# Fitting a nanobody to an HxlR-family regulator

How do you grip a surface where positive, negative and greasy side chains lie side by side? Any polar group you cover gives up water and needs something in return. That is the problem posed by the helices and strands of our target, an HxlR-family transcriptional regulator from Eubacteriales.

The target sequence: MIHIEQETYDCPVEALANLLGKKWIATIICTIKNEKKRFGELEKELDGCTRKMLTQQLDLLMKQEIVLNQKEVNGNSIESHYYLSEKGLTLLPLVEEMIAWGSNNLKCDKSGRY

The starting nanobody: EVQLVESGGGVVQPGGSLRLSCAASGFTFSNYEMYWYRQAAGIERELIASINRVGDASYVDSVKGRFTISRDNSENTMYLQMNSLRAEDTGLYYCAKDLKPLGEVEDDEELDLYWGQGTLVTVSS

Here is the predicted structure of the unmutated complex.
Amino acid sequence: MIHIEQETYDCPVEALANLLGKKWIATIICTIKNEKKRFGELEKELDGCTRKMLTQQLDLLMKQEIVLNQKEVNGNSIESHYYLSEKGLTLLPLVEEMIAWGSNNLKCDKSGRY
Amino acid sequence: EVQLVESGGGVVQPGGSLRLSCAASGFTFSNYEMYWYRQAAGIERELIASINRVGDASYVDSVKGRFTISRDNSENTMYLQMNSLRAEDTGLYYCAKDLKPLGEVEDDEELDLYWGQGTLVTVSS
Repeated sequence: MIHIEQETYDCPVEALANLLGKKWIATIICTIKNEKKRFGELEKELDGCTRKMLTQQLDLLMKQEIVLNQKEVNGNSIESHYYLSEKGLTLLPLVEEMIAWGSNNLKCDKSGRY
Repeated sequence: EVQLVESGGGVVQPGGSLRLSCAASGFTFSNYEMYWYRQAAGIERELIASINRVGDASYVDSVKGRFTISRDNSENTMYLQMNSLRAEDTGLYYCAKDLKPLGEVEDDEELDLYWGQGTLVTVSS
């Protein structure tokens, strides 16, 4: 049994597809990539993602151990940074392939929606 | 009851080494980011090193390359290996834990910390 939030799944593909199909999840992973990002940087880069939504999706990704948090010293301040775990880094190319396949094989309307 | 007990402090000559330990109890150690702070006389405590649950570390510039933070989640213990010690490293060294467990999202607010009692490091000839 595979658990994403309060859901259970028998099939690993279904579990992954449901995780990645949640609003902003794939976009957050691709926005972080191999970098470390502060919350405010993510909020700024994710146009249209509310602070509440970003908080919710980061919490989910951290509970799945795809995203990690590190508090870092920067001069006289402490900064909270978000980055992909090793697990998250192995997921990143899969997400990129899904994006590529979707862009090449799924039709979108004249406004760019699928 | 949360407890953090530091040990390993002492008197050492410049260029010497010490290894500090922080024994933790009363909470699930592996779920928390942990910190080393130090306090020299007349100065506020400063964060010198941090370590998250997976062992990724960050250091203040003055100790990079000389100090190494580590953790052993099976022993509920955090360590600070201090090499090439200098007189300015003299001070009281504190173990601290984040009050918030792993997985809570933060937007750059101040840390709320539990503190140990400290262990004294004196670097003098």

Every structure and outcome here is a model's prediction, with no experiment behind it. Residues are numbered sequentially along each chain, without an antibody scheme. Each mutant is built on, and compared with, the best binder so far: the incumbent.

## S58N

Does S58N make the binder stick better? No, predicted binding is worse. In CDR2, S58 rests against the target's E72. Asparagine brings a larger polar group, but the mutant cannot be placed reliably on the target, so its contacts offer no explanation.

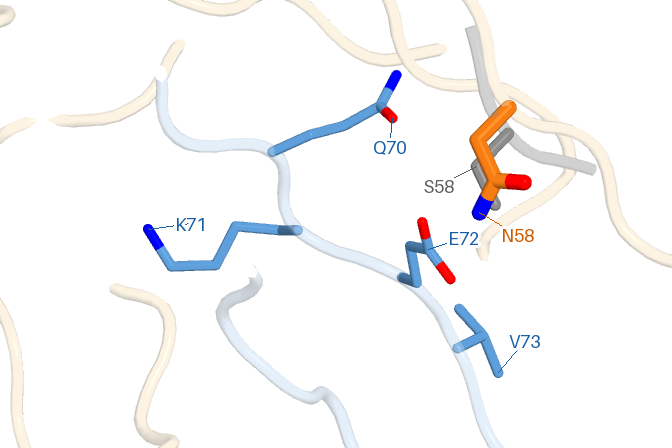
S58N beside target Q70, K71, E72 and V73, with the old side chain gray, the new one orange and target residues blue. Each close-up shows one of several predicted models, with close polar atoms joined by dashes; only those that persist from model to model count as bonds in the text.

## S50R

Is binding diminished in the S50R mutant? Yes, according to the prediction. S50, in CDR2, hydrogen-bonds to the backbone of target K71. With arginine, no dependable arrangement emerges; a long, positive side chain may be hard to accommodate beside that lysine.

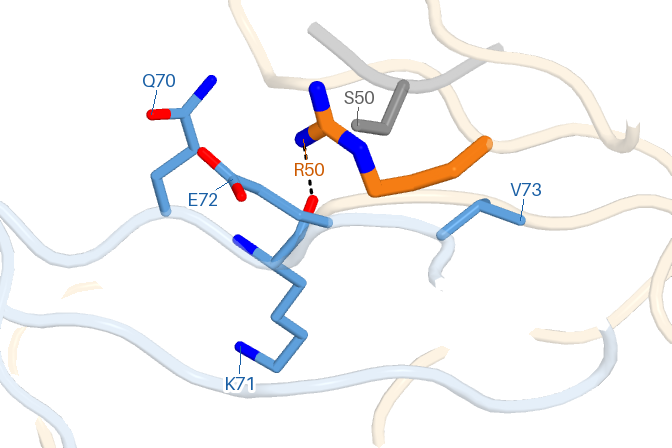
S50R with target Q70, K71, E72 and V73.

## S50G, D56Y and L111I

Are S50G, D56Y and L111I together a gain or a loss? A predicted loss. In CDR2, they remove the serine that bonds to target K71 and the aspartate that bonds to target Y83. In CDR3, they reshape the side chain lying against target K71 and I78. The mutant's placement is uncertain, and we cannot blame any single swap.

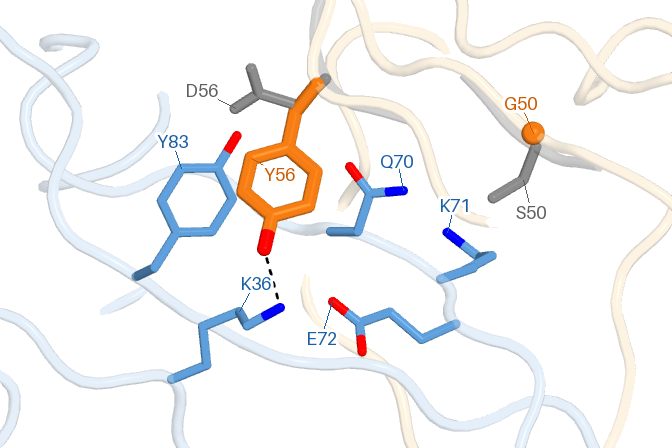
D56Y and S50G with target K36, Q70, K71, E72 and Y83.

## E33K

Suppose E33K is present: is this a poorer binder? Yes, it is computed to be poorer. E33, in CDR1, touches target K71 and hydrogen-bonds to its backbone. Reversing the charge plausibly sets lysine against lysine, though there is no trustworthy structure to confirm it.

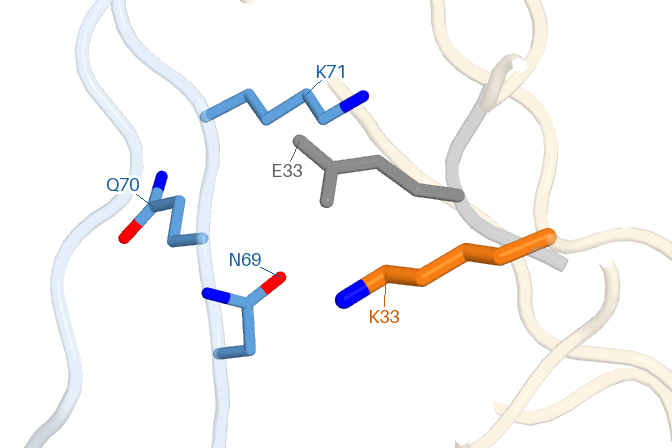
E33K near target N69, Q70 and K71.

## S58Q

What is your view: does S58Q tighten the grip? No, it weakens predicted binding. As with asparagine, replacing the CDR2 serine beside target E72 leaves the complex without a convincing arrangement. Neither amide suits this background, for reasons that remain unclear.

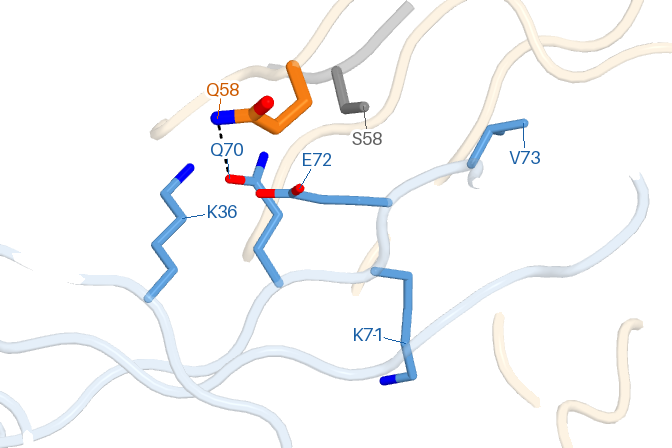
S58Q with target K36, Q70, K71, E72 and V73.

## D107N

Does D107N diminish binding? No, modelled binding is essentially undiminished. D107, in CDR3, leans on target F39 and forms a salt bridge with target R51, while asparagine holds no lasting contact. Perhaps the bridge earns little more than it costs in lost water. The incumbent stays.

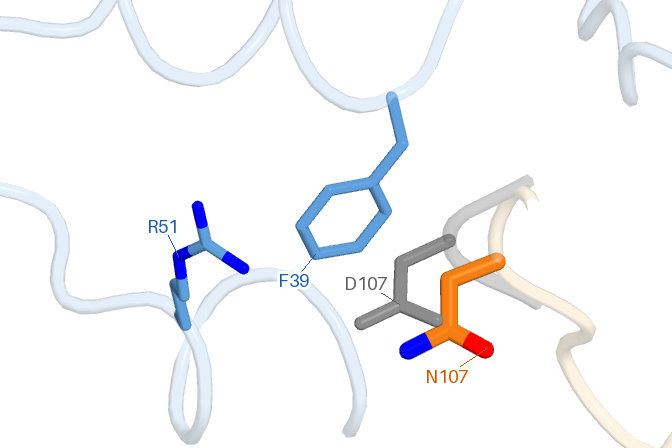
D107N with target F39 and R51.

## R53K

Would you call R53K a gain or a loss? Seemingly neither; the prediction is a wash. Arginine and lysine at this CDR2 position both form a salt bridge with target E65, suggesting that either positive group will serve. We keep R53.

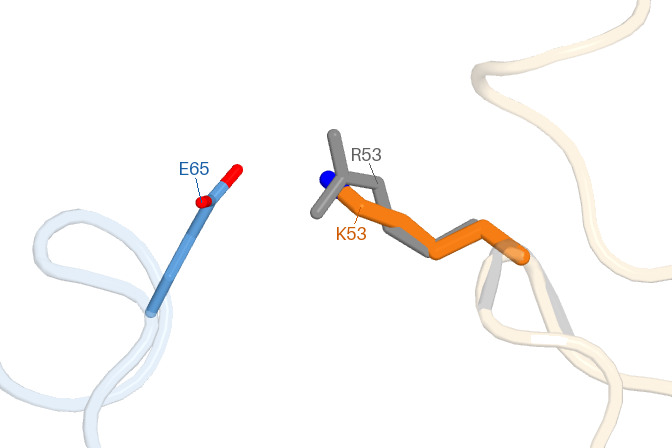
R53K beside target E65.

## Y35K

If we introduce Y35K, does the binder become poorer? Yes, it is expected to. The CDR1 tyrosine lies against target K71, and an aromatic ring is a good neighbour for a lysine. A second lysine could repel it instead, although the mutant gives no reliable complex to inspect.

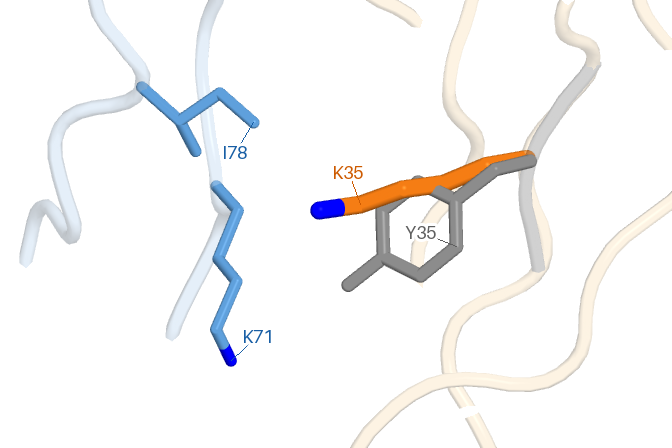
Y35K laid onto the earlier design's pose, with target K71 and I78.

## E33N

Does E33N help the binder stick? Yes, it improves predicted binding. This CDR1 position gives up its contacts with target K71 and hydrogen-bonds to target N69 instead. Elsewhere, binder D107 gains contact with target R38, while binder V105 leaves target L58.

Since lysine fares worse here, simply removing the acid is not enough. A short, neutral amide probably fits the available hydrogen bond better. This mutant becomes the incumbent.

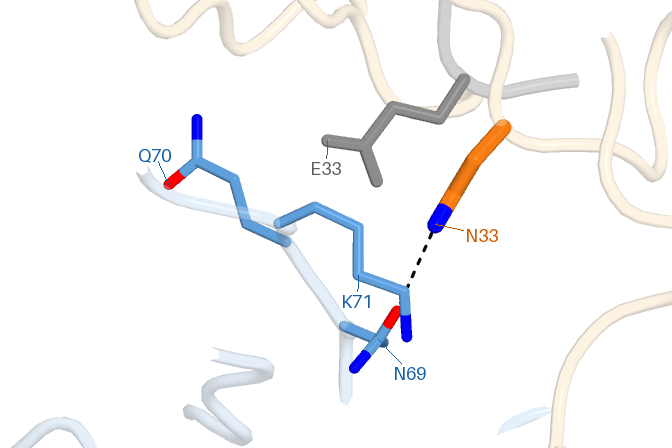
E33N with target N69, Q70 and K71.

## D108W

Is binding reduced by D108W? No, the prediction stays about level. In the incumbent, D108 of CDR3 sits near another negative charge, target E79. Tryptophan removes that pairing but finds no stable partner, while binder V105 picks up target Y82. The extra bulk apparently buys nothing, and we retain D108.

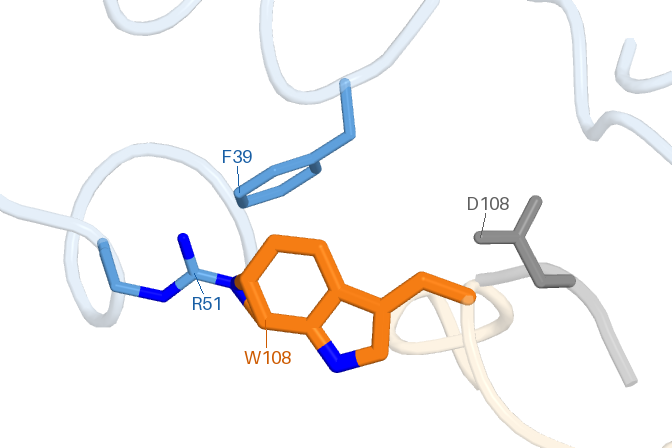
D108W, with the old binder laid onto the new pose, near target F39 and R51.

## L102Y

Is L102Y a gain or a loss? Seemingly a gain in predicted binding. The CDR3 leucine touches target M62, whereas tyrosine reaches target K63, whose long side chain can lie along a ring.

The benefit may be spread around: binder K100 gains a salt bridge with target D59, and binder L47 and S58 meet target K71 and Q70 respectively, although binder D107 loses target R38. L102Y joins E33N in the incumbent.

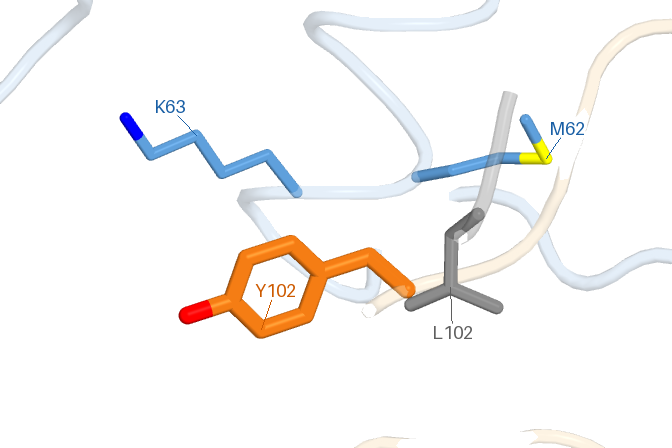
L102Y with target M62 and K63.

## E106P

Suppose we make E106P: would binding suffer? No, it is modelled as about as good as before. E106, in CDR3, touches target S80 and uses its backbone to hydrogen-bond with target Y82. Proline rests against target R51 instead, and the backbone of binder E104 takes over the bond to Y82. Binder D107 loses target F39 and T55. The loop seems able to trade contacts, and the incumbent stands.

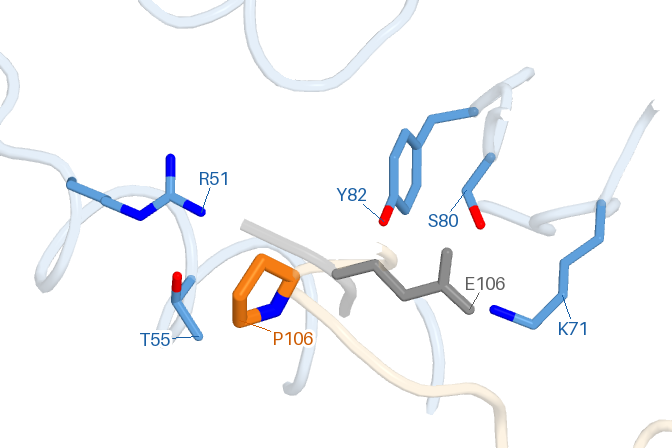
E106P among target R51, T55, K71, S80 and Y82.

## D107R, D108N and L113R

Do D107R, D108N and L113R make the binder hold on better? No, computed binding is worse. Within CDR3, R107 keeps the aspartate's partners, target F39, R51 and T55, though a backbone bond to R51 gives way to packing. Position 108 has no persistent partner either way. L113 only grazes target K71, but R113 puts a like charge near it, and binder S58 loses target Q70.

Making the loop so much more positive may be unwelcome near these basic residues, but the swaps cannot be judged separately. None is kept.

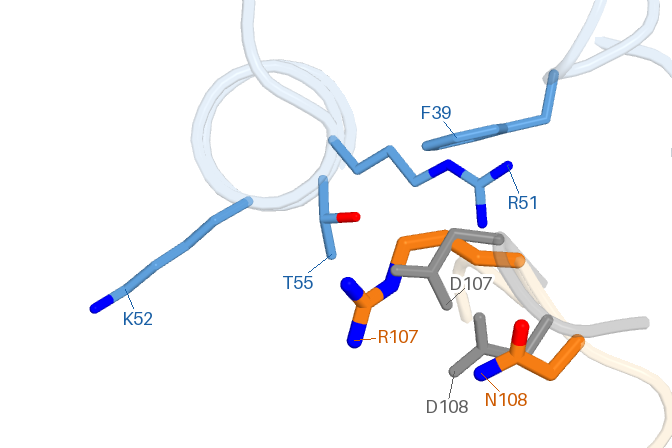
D107R and D108N with target F39, R51, K52 and T55.

## S50I, S58R and E104I

Is binding diminished with S50I, S58R and E104I? No, it is predicted to be enhanced. In CDR2, I50 trades serine's hydrogen bond for packing against target K71 and I78. R58 keeps contact with target Q70 and E72 and adds a salt bridge to E72, despite the target's positive K36 nearby. In CDR3, position 104 exchanges a backbone bond to target N69 for a seat against target L58, D59 and M62, a partly greasy helix face whose aspartate would hardly welcome glutamate.

The binder also shifts. Its N52 bonds to target Q70 and its Y102 spreads onto target D59 and M62, while its L47, D56 and V60 lose contacts with target K71, Q70 and V73 respectively. No swap can claim the credit alone, and all three enter the incumbent.

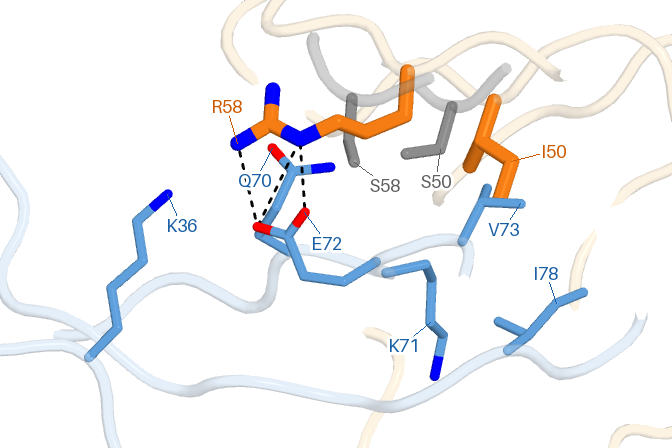
S58R and S50I with target K36, Q70, K71, E72, V73 and I78.

## N52S, D98A and I104H

How would you judge N52S, D98A and I104H together, gain or loss? Seemingly a large loss in predicted binding. N52, in CDR2, hydrogen-bonds to the target's N69 backbone, Q70 and Y83; the shorter serine merely brushes Q70. In CDR3, D98A removes a faint contact with target K71. H104 leaves target L58 and M62, touching T55 and bonding to D59.

Binder D107 gains a salt bridge to target R51, but binder N33, Y102 and E106 lose target N69, D59 and F39 respectively. Broken hydrogen bonds and lost hydrophobic packing could both contribute. The incumbent stays.

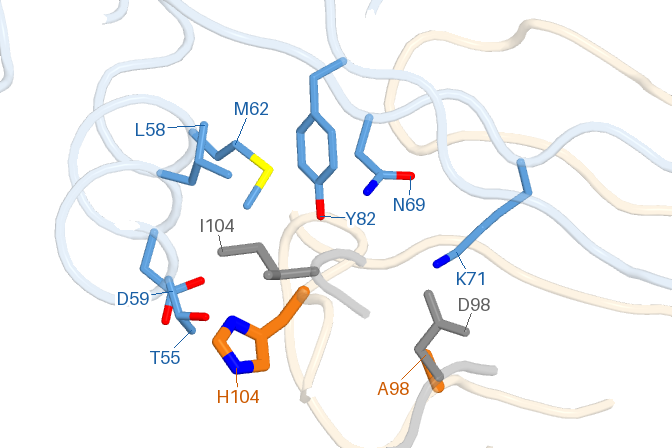
I104H and D98A with target T55, L58, D59, M62, N69, K71 and Y82.

## I50Y

Imagine I50Y in place: is the binder poorer? Yes, far poorer in the prediction. Isoleucine at this CDR2 position nestles against target K71 and I78. Tyrosine keeps K71, touches target Q70 and bonds to target N69, but abandons I78. Binder L111 also loses I78, and binder N52 loses its bond to Q70. The ring probably crowds its neighbours, consistent with the poor showing of arginine here.

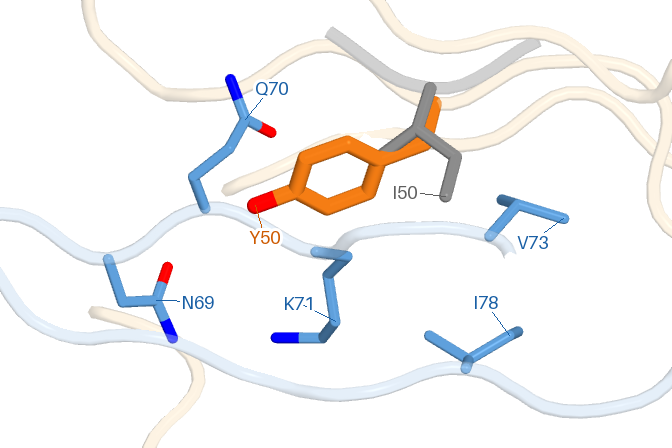
I50Y with target N69, Q70, K71, V73 and I78.

## I104Y

Does I104Y make the binder stick better? No, predicted binding stays roughly where it is. Of isoleucine's target partners, L58, D59 and M62, this CDR3 tyrosine keeps only M62, adding F39, Y82 and a hydrogen bond to T55. Binder Y102 and E106 lose packing against target D59 and R51 respectively. Gains and losses seem to cancel, so I104 remains.

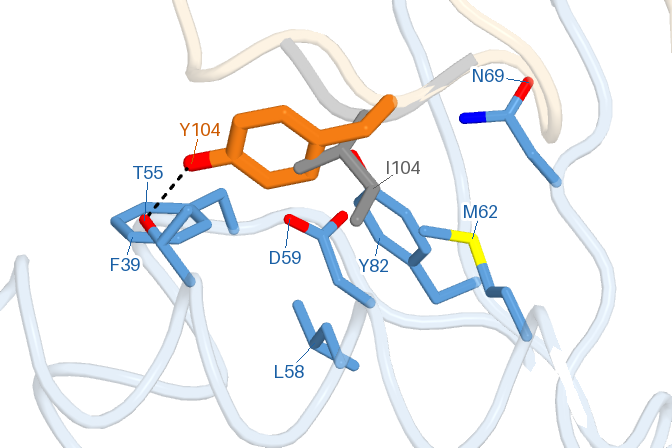
I104Y with target F39, T55, L58, D59, M62, N69 and Y82.

## What does this target want?

The best design overall carries E33N, S50I, S58R, L102Y and E104I. Its predicted binding is far better than that of the start, and its interface is modelled with confidence.

Its sequence: EVQLVESGGGVVQPGGSLRLSCAASGFTFSNYNMYWYRQAAGIERELIAIINRVGDARYVDSVKGRFTISRDNSENTMYLQMNSLRAEDTGLYYCAKDLKPYGIVEDDEELDLYWGQGTLVTVSS

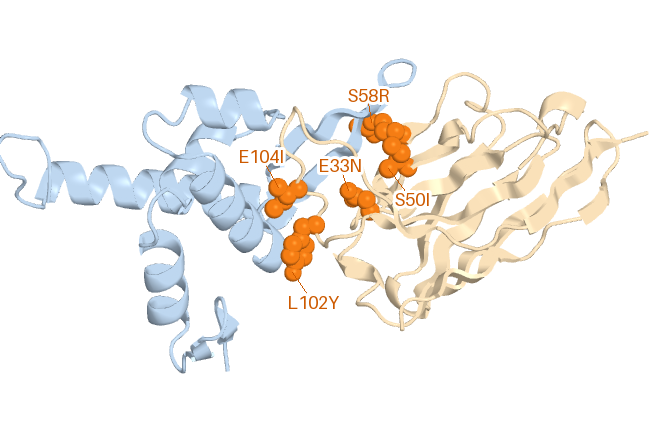
The whole final complex, target pale blue and binder pale orange, with side chains that differ from the start as orange spheres.

Along the target's strands, the predictions favor a neutral amide at binder position 33, bonding to target N69, and the hydrogen bonds of binder N52 and D56 around target Y83. They favor a compact hydrophobe at 50 against target K71 and I78. Arginine at 58 pairs with target E72, though its support comes only from a combined mutant. At 53, either arginine or lysine can meet the target's loop residue E65.

Against the target's helix, they favor tyrosine at binder position 102 and isoleucine or tyrosine at 104, both positions touching target M62. Binder positions 106 to 108 each tolerate the single swap tried there.

The predictions argue against lysine at 33 or 35, near target K71, against arginine or tyrosine at 50, and against amides at 58 in the starting background. They also disfavor the combination that makes the end of CDR3 more positive, and the one that disturbs N52 and I104 along with D98.